Biochemist: The target is a VRR-NUC domain-containing protein from unclassified Caudoviricetes.

Target sequence: MTPEGKVKKFIDKYMAEHFPEAWKYNPPGGAFGKAGVPDKFFLYKGVLIAIEAKAEDGKPTKLQLRNLQQLKEQGAIAAIVKGENLERMDQIRKAVKELLVKRGVETW

Starting nanobody, numbered sequentially: QVQLQESGGGLVQPGGSLRLSCAASGSISSIEMLGWYRQPPGKQREWVATITSDDDTGYADSVKGRFAISRDNAKNTVYLQMNDLKPEDTAVYYCNAASLVRSSWGQGTQVTVSS

Predicted structure:
Amino acid sequence: MTPEGKVKKFIDKYMAEHFPEAWKYNPPGGAFGKAGVPDKFFLYKGVLIAIEAKAEDGKPTKLQLRNLQQLKEQGAIAAIVKGENLERMDQIRKAVKELLVKRGVETW
Amino acid sequence: QVQLQESGGGLVQPGGSLRLSCAASGSISSIEMLGWYRQPPGKQREWVATITSDDDTGYADSVKGRFAISRDNAKNTVYLQMNDLKPEDTAVYYCNAASLVRSSWGQGTQVTVSS
Repeated sequence: MTPEGKVKKFIDKYMAEHFPEAWKYNPPGGAFGKAGVPDKFFLYKGVLIAIEAKAEDGKPTKLQLRNLQQLKEQGAIAAIVKGENLERMDQIRKAVKELLVKRGVETW
Repeated sequence: QVQLQESGGGLVQPGGSLRLSCAASGSISSIEMLGWYRQPPGKQREWVATITSDDDTGYADSVKGRFAISRDNAKNTVYLQMNDLKPEDTAVYYCNAASLVRSSWGQGTQVTVSS
């Protein structure tokens, strides 16, 4: 399994543990998908979470950066996750929680 | 929420250079994406360049090879070096700081490229 593939599995495990109810979609790569879209999408209680997975030393492409920026402009939680970075995933989870509280969906 | 202020705009002849600065009111070292956008006269705002907290960069095709985004975390400042300027680069340039949940915009600085 590639280093990036390990990061994708790590993200799946984390999201399944903390957001088991989330709707999930992994866009197809290569010629069948839109260029540069994030690897993983999760929809949880109206919050769209878009994650670009990278190996620890990986770099996002121009198109990946542009797509992430456009998603942020539309109100999504859009992030790059490099390596099996638990602290980064915890930051994303905290951001989701903050957004849900601000929208009045959850009061934690 | 960081406040942003652009400077360095002005009038320049085609082929000239300008360096834009974007001063932030607080630390930029952990801000996920810092970027530059521009709004040409009578047109919608368009993306120009992005730099991540890991110093990964991306550029719009129209500016690639001519513009360079950078940052100085010690000065809490983002830069846009603009070389070989063309009349179509005429626009108000905006700095943007985007975290996971918030986006902050500067007030903009005018760049005019004209003979």

Structural biologist: All structures and binding outcomes here are computed predictions, with no assay behind them.

Biochemist: Round one changes the binder by N96S+A98Q+L100H. In CDR3, Asn96 hydrogen-bonds to target Gln69, Ala98 grazes Gln69 and Lys72, and Leu100 rests on Ala79, Gln91, Ile92 and Ala95. Is predicted binding gained or reduced?

Structural biologist: Sharply reduced, with no reliable pose. Polar histidine may suit that largely hydrophobic patch poorly, but the three changes are confounded.

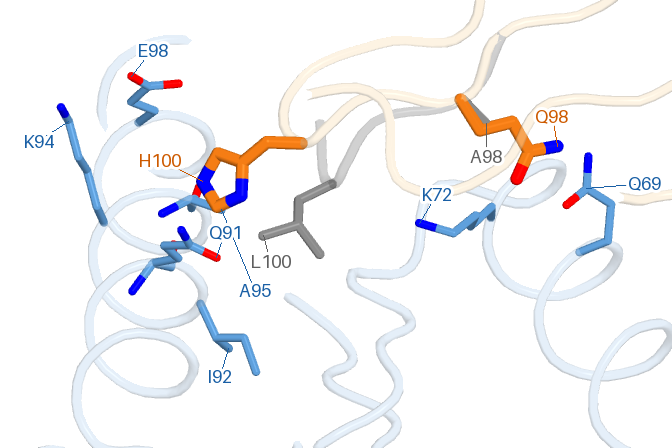
L100H and A98Q on the earlier pose near target Gln69, Lys72 and Ala95, with old side chains gray, new ones orange and target residues blue. Here and below, any dashes link polar atoms that lie close in one sampled model; the text counts only contacts that most of the models share.

Biochemist: Next is D56S+G58S+Y59F in CDR2. Asp56 lies against target Lys59 and Pro60 and salt-bridges Lys59 and Lys82; Gly58 skims Leu65, and Tyr59 skims Lys62. How does it stack up against the baseline, still the starting design?

Structural biologist: Far behind in predicted binding. Ser56 only brushes the two lysines and the other changes add little, so the lost salt bridges are the likeliest cause.

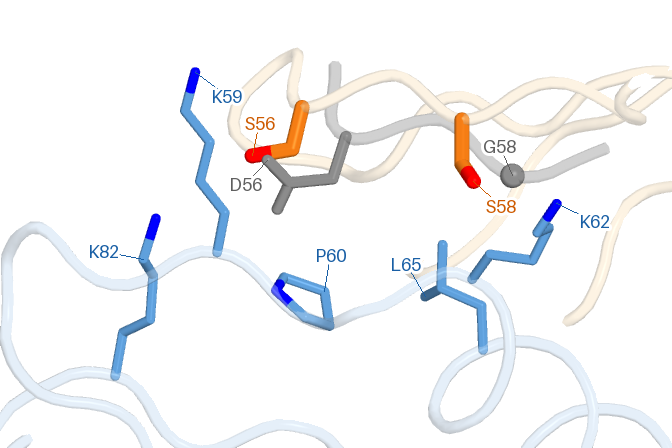
D56S and G58S near target Lys59, Lys62 and Lys82.

Biochemist: Characterise the predicted outcome of D56E alone, at that same lysine pair.

Structural biologist: Impaired binding. Glu56 keeps the packing and the bridge to target Lys82 but loses the bridge to Lys59. Aspartate's shorter reach apparently serves both.

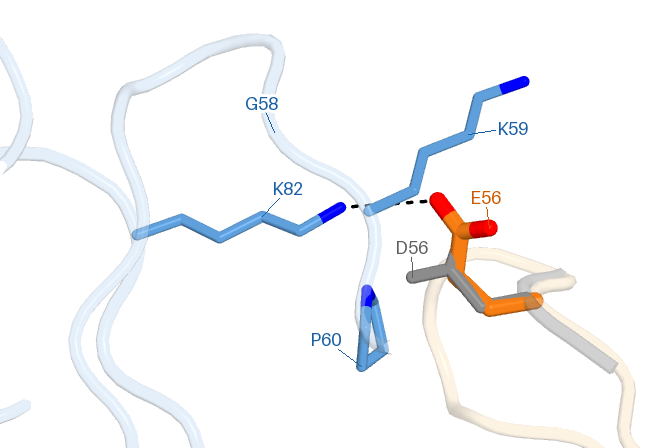
D56E near target Lys59, Pro60 and Lys82.

Biochemist: In E32L+D54Q+V101H, CDR1's Glu32 starts out paired with target Arg88, CDR2's Asp54 with Lys82, and CDR3's Val101 against Ala95. A predicted gain or loss?

Structural biologist: A large loss, and the pose is uncertain. Removing two acids facing basic residues could explain it.

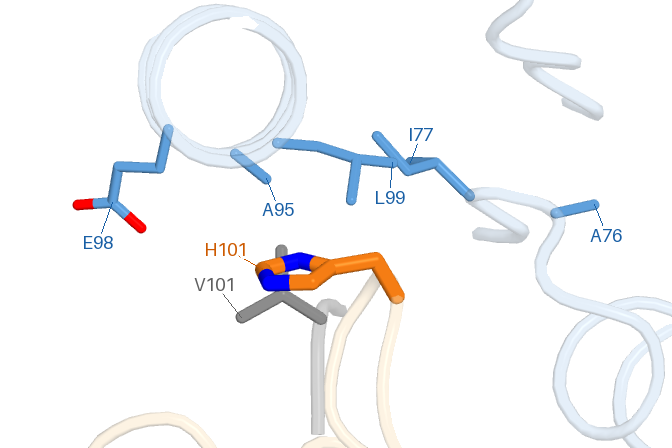
V101H near target Ala95, Glu98 and Leu99.

Biochemist: Ser99 in CDR3 hydrogen-bonds through its backbone to target Lys72. Where does S99G stand?

Structural biologist: Ahead in predicted binding, so it becomes the baseline. The backbone bond survives, and binder Glu32 now nestles against target Ala79. Glycine may let the loop settle better.

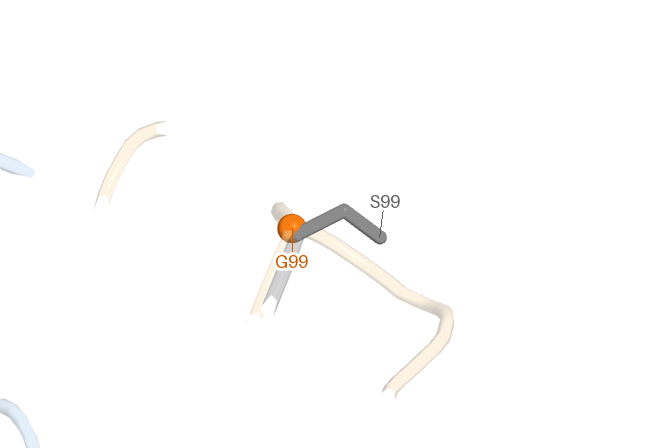
S99G, with no target residue close enough to draw.

Biochemist: Now E32P+D56I+V101I. Glu32 bridges target Lys72 and Arg88 and also contacts Ala79 and the Ile80 backbone. Asp56 holds its lysines, and Val101 touches Ala95 and Glu98. What is the prediction?

Structural biologist: Severely impaired binding, without a dependable pose. Again two acids are gone, which probably matters most.

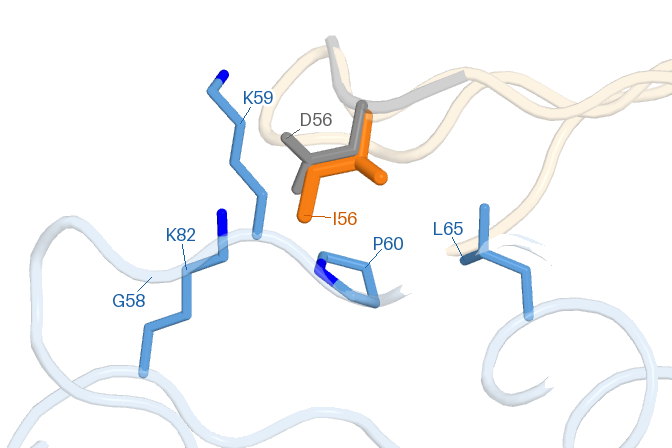
D56I on the earlier pose near target Lys59, Pro60 and Lys82.

Biochemist: E32D+L34F+S53D shortens that acid facing target Lys72 and Arg88. Leu34 in CDR1 and Ser53 in CDR2 have no steady contacts. Is predicted binding gained or reduced?

Structural biologist: Gained, and all three carry forward. Asp32 keeps both bridges, Phe34 grazes target Gln69, and Asp53 finds no steady partner. Binder Met33, Ala98 and Leu100 gain packing on target Ile80, Lys72 and Ile77, respectively. The loops may sit more snugly, though no single change can take the credit.

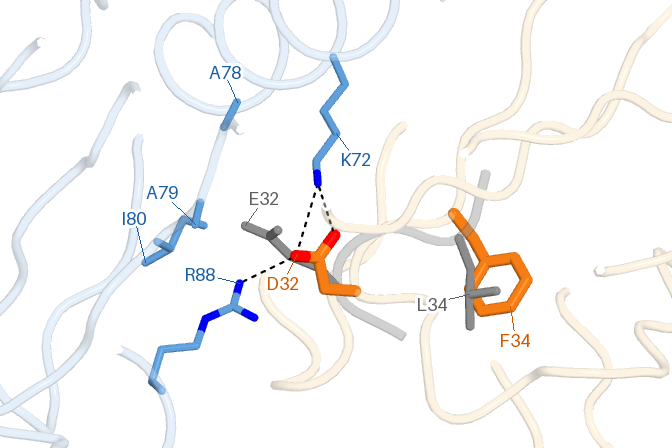
E32D and L34F near target Lys72, Ile80 and Arg88.

Biochemist: How does G35P+Y59F+N96V compare? Gly35 in CDR1 and Asn96 now only brush target Gln69, and Tyr59 brushes Lys62.

Structural biologist: It is predicted ahead and becomes the baseline. Pro35 packs against target Gln69, Phe59 still skims Lys62, and Val96 has no steady contact. Binder Met33 trades target Ile80 for Leu65, and Asp32 leans on Arg88. Proline may fill space and stiffen the loop, but its effect isn't isolated.

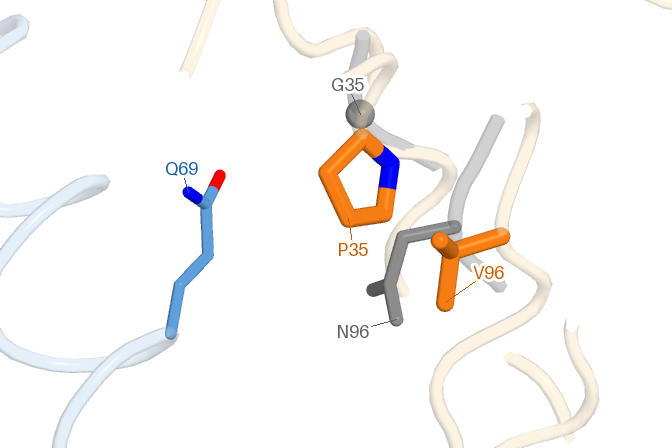
G35P and N96V near target Gln69.

Biochemist: Characterise V101I alone, where valine meets target Ala95 and Glu98.

Structural biologist: Essentially unchanged predicted binding. Isoleucine touches the same pair, so its extra carbon seems to add nothing. Valine stays.

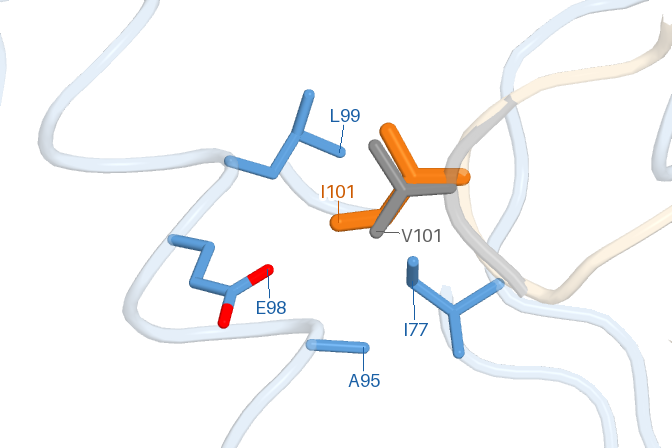
V101I near target Ala95 and Glu98.

Biochemist: Take D32E+T50H+L100I. Asp32 bridges target Lys72 and Arg88, CDR2's Thr50 hydrogen-bonds and packs with Gln69, and Leu100 sits among Ile77, Gln91, Ile92 and Ala95. Does predicted binding rise or fall?

Structural biologist: It falls steeply, leaving no trustworthy pose. Glutamate was accommodated earlier, so I suspect histidine's bulk or isoleucine's different branching.

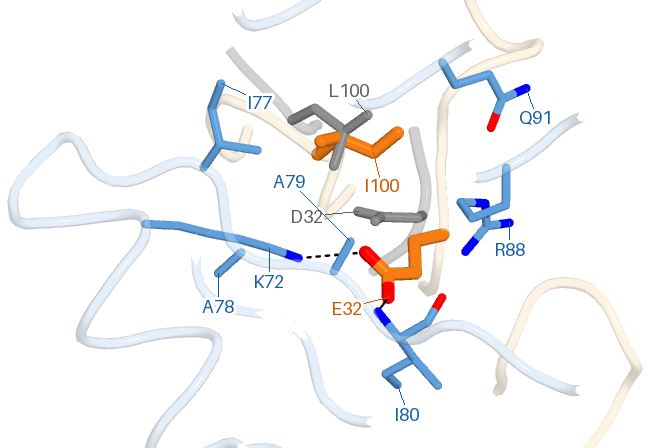
L100I and D32E near target Lys72, Ile77 and Arg88.

Biochemist: D32E+P35G+D53S restores three starting residues. Asp32 has its two bridges, Pro35 presses on target Gln69, and Asp53 is unpartnered. How does it stack up?

Structural biologist: Behind, by prediction. Glu32 keeps both bridges but stops packing on target Arg88, Gly35 hardly reaches Gln69, and Ser53 stays free. Packing shifts elsewhere too, suggesting a poorer overall fit.

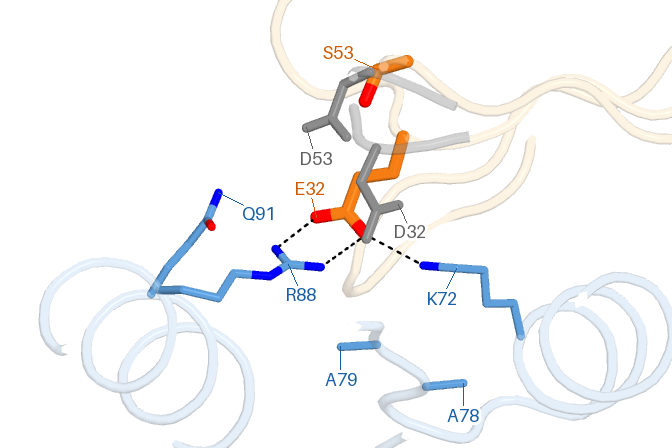
D32E and D53S near target Lys72 and Arg88.

Biochemist: Characterise D32N+G58N+G99R. Besides Asp32's bridges, that involves Gly58, skimming target Lys62 and Leu65, and Gly99, backbone-bonded to Lys72.

Structural biologist: Greatly impaired predicted binding. Asn32 manages only a hydrogen bond to target Lys72, and binder Asp54 loses its Lys82 bridge. Arg99 keeps the backbone bond, while Asn58 adds packing and a bond to target Pro60's backbone. Those gains seem unable to offset the lost charge pairs.

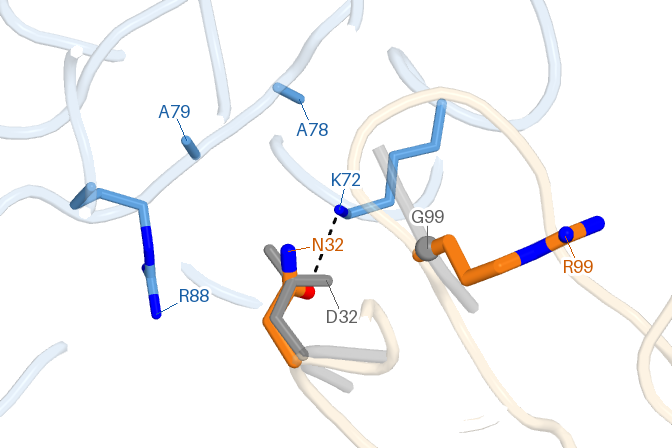
D32N and G99R near target Lys72 and Arg88.

Biochemist: In T52I+G58A+L100F, CDR2's Thr52 and Gly58 both graze target Leu65, and Leu100 occupies its patch by Ile92. Gained or reduced?

Structural biologist: Predicted binding is much reduced. Ile52 packs on target Pro60, Leu65 and Ile80, and Ala58 on Lys62. Phe100 leaves Ile77 and Ile92 for Ala79 and Arg88, while binder Asp32 loses its Arg88 bridge. The ring may disturb that pairing.

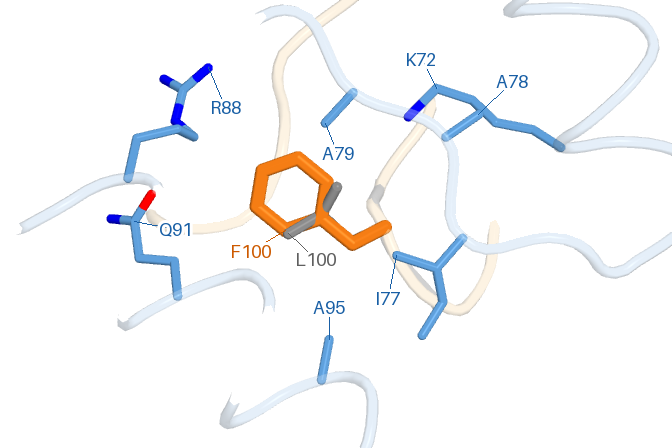
L100F near target Ile77, Arg88 and Ala95.

Biochemist: Where does S29R+L100Y+V101K stand? CDR1's Ser29 grazes target Gln91, while Leu100 and Val101 share Ala95.

Structural biologist: Behind the baseline in predicted binding. Arg29 has no steady contact, Tyr100 hydrogen-bonds to target Arg88, and Lys101 bridges Glu98. Arg88 switches from binder Asp32 to Asp53, and position 100 loses target Ile77 and Ile92, plausibly a poor trade.

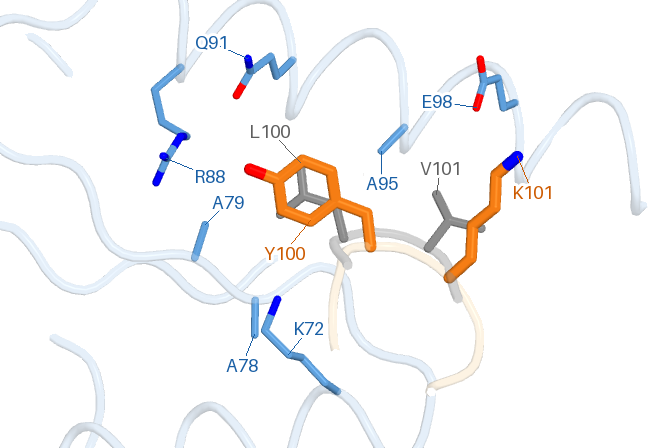
L100Y and V101K near target Arg88, Ala95 and Glu98.

Biochemist: Characterise M33E+T57L+R102H. Met33 spans target Leu65, Leu68, Gln69 and Lys72. CDR2's Thr57 grazes Leu65, and CDR3's Arg102 bridges Glu98 but sits near the like-charged Lys102.

Structural biologist: Heavily impaired predicted binding. Glu33 bridges target Lys72 but abandons the leucines, and binder Thr50 loses Gln69. Leu57 still only grazes, while His102 hydrogen-bonds to Glu98 and touches Lys102. Losing methionine's nonpolar coverage is the probable cost.

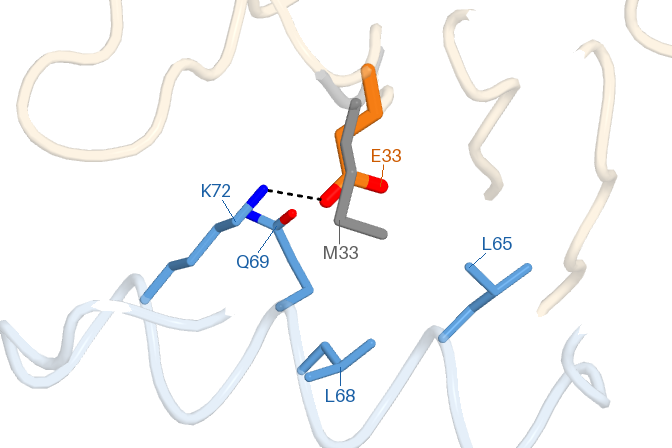
M33E near target Leu65, Leu68 and Lys72.

Biochemist: M33E+D54Y+G99Y replaces that methionine along with Asp54, paired with target Lys82, and Gly99, bonded to Lys72. A predicted gain or loss?

Structural biologist: A large loss. Glu33 again swaps packing for a bridge, Tyr54 lies on target Ile80 and Lys82 without charge pairing, and Tyr99 loses the backbone bond. Each could contribute.

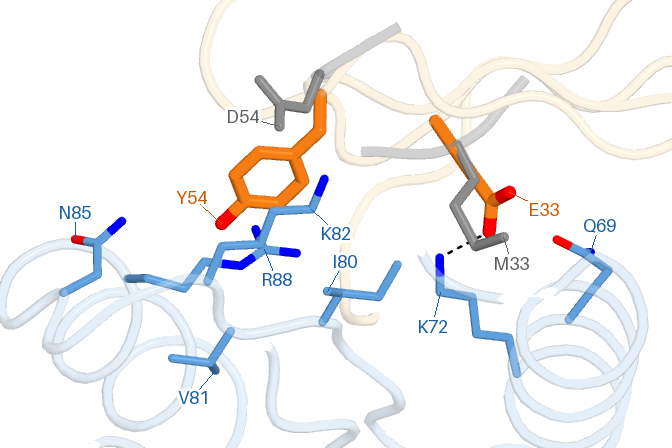
M33E and D54Y near target Lys72, Ile80 and Lys82.

Biochemist: How does D56N+L100Y+V101P compare? Asp56 bridges target Lys59 and Lys82, and the other two flank Ala95.

Structural biologist: Far behind in the predictions. Tyr100 makes extensive contacts, including hydrogen bonds to target Arg88 and Gln91, and Pro101 touches Ala95 and Leu99. Asn56 keeps its packing but neither bridge, which may outweigh those additions.

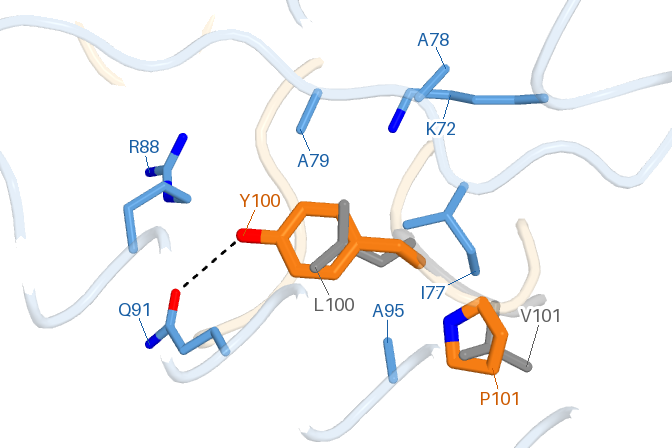
L100Y and V101P near target Arg88, Gln91 and Ala95.

Biochemist: Characterise T50D+D54S+A98K. Thr50 bonds to target Gln69, Asp54 pairs with Lys82, and Ala98 rests against Lys72.

Structural biologist: Strongly impaired predicted binding, with no convincing pose. A bridging acid disappears and a lysine lands beside target Lys72, so electrostatics may be responsible.

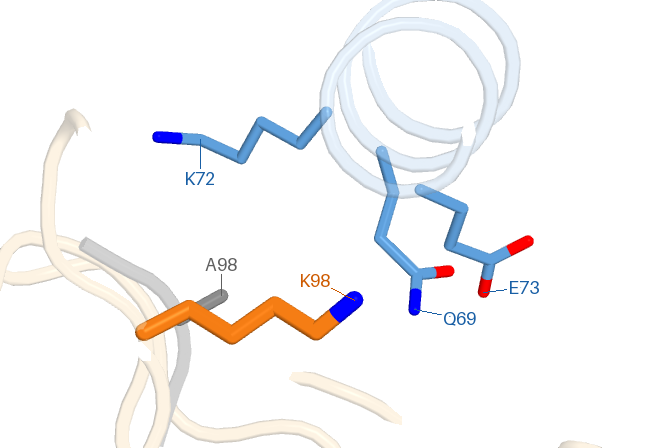
A98K near target Gln69, Lys72 and Glu73.

Biochemist: With D56Y+G58A+V101T, the old contacts are Asp56's lysine bridges, Gly58's light touch on target Lys62 and Leu65, and Val101's on Ala95 and Glu98. Is predicted binding gained or reduced?

Structural biologist: Greatly reduced. Tyr56 packs on target Lys59 and Pro60, Ala58 on Lys62, and Thr101 on Ala95 and Leu99. Both bridges vanish, and packing apparently cannot replace them.

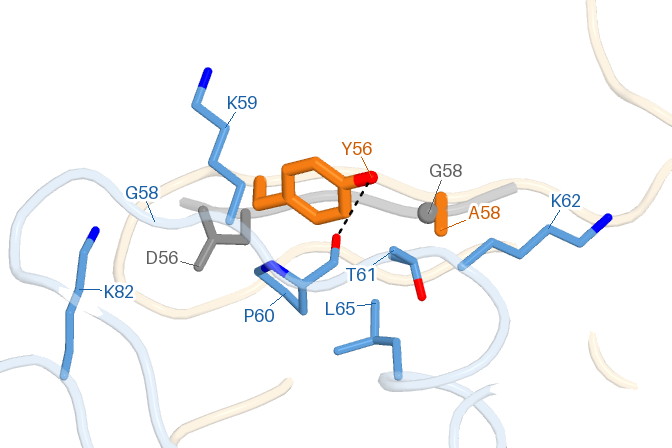
D56Y and G58A near target Lys59, Lys62 and Lys82.

Biochemist: Which design comes out best overall?

Structural biologist: The round eight baseline, E32D+L34F+G35P+S53D+Y59F+N96V+S99G. It is predicted to bind far better than the start, with a confidently modelled interface.

Final sequence: QVQLQESGGGLVQPGGSLRLSCAASGSISSIDMFPWYRQPPGKQREWVATITDDDDTGFADSVKGRFAISRDNAKNTVYLQMNDLKPEDTAVYYCVAAGLVRSSWGQGTQVTVSS

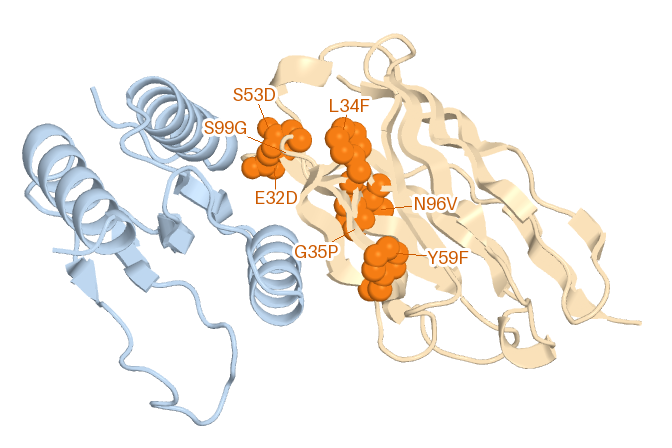
The final complex, with the target pale blue, the binder pale orange and side chains differing from the start as orange spheres.

Biochemist: What does this target want from a binder?

Structural biologist: The predictions favor acids facing its basic residues: binder Asp32 at target Lys72 and Arg88, Asp54 at Lys82, Asp56 at Lys59 and Lys82, and framework Asp61 at Lys62. At position 56, even glutamate falls short.

They also favor fitted nonpolar side chains: binder Met33 across target Leu65 and Leu68, Leu100 against Ile77, Ile92 and Ala95, and valine or isoleucine at 101. Binder Pro35 and Thr50 meet target Gln69, while small Ala98 and Gly99 suit the approach to Lys72.

They disfavor neutralising the bridging acids, charging position 33, or putting rings at 100, even when new contacts appear. Most of that evidence comes from combined changes, so the individual preferences remain inferences.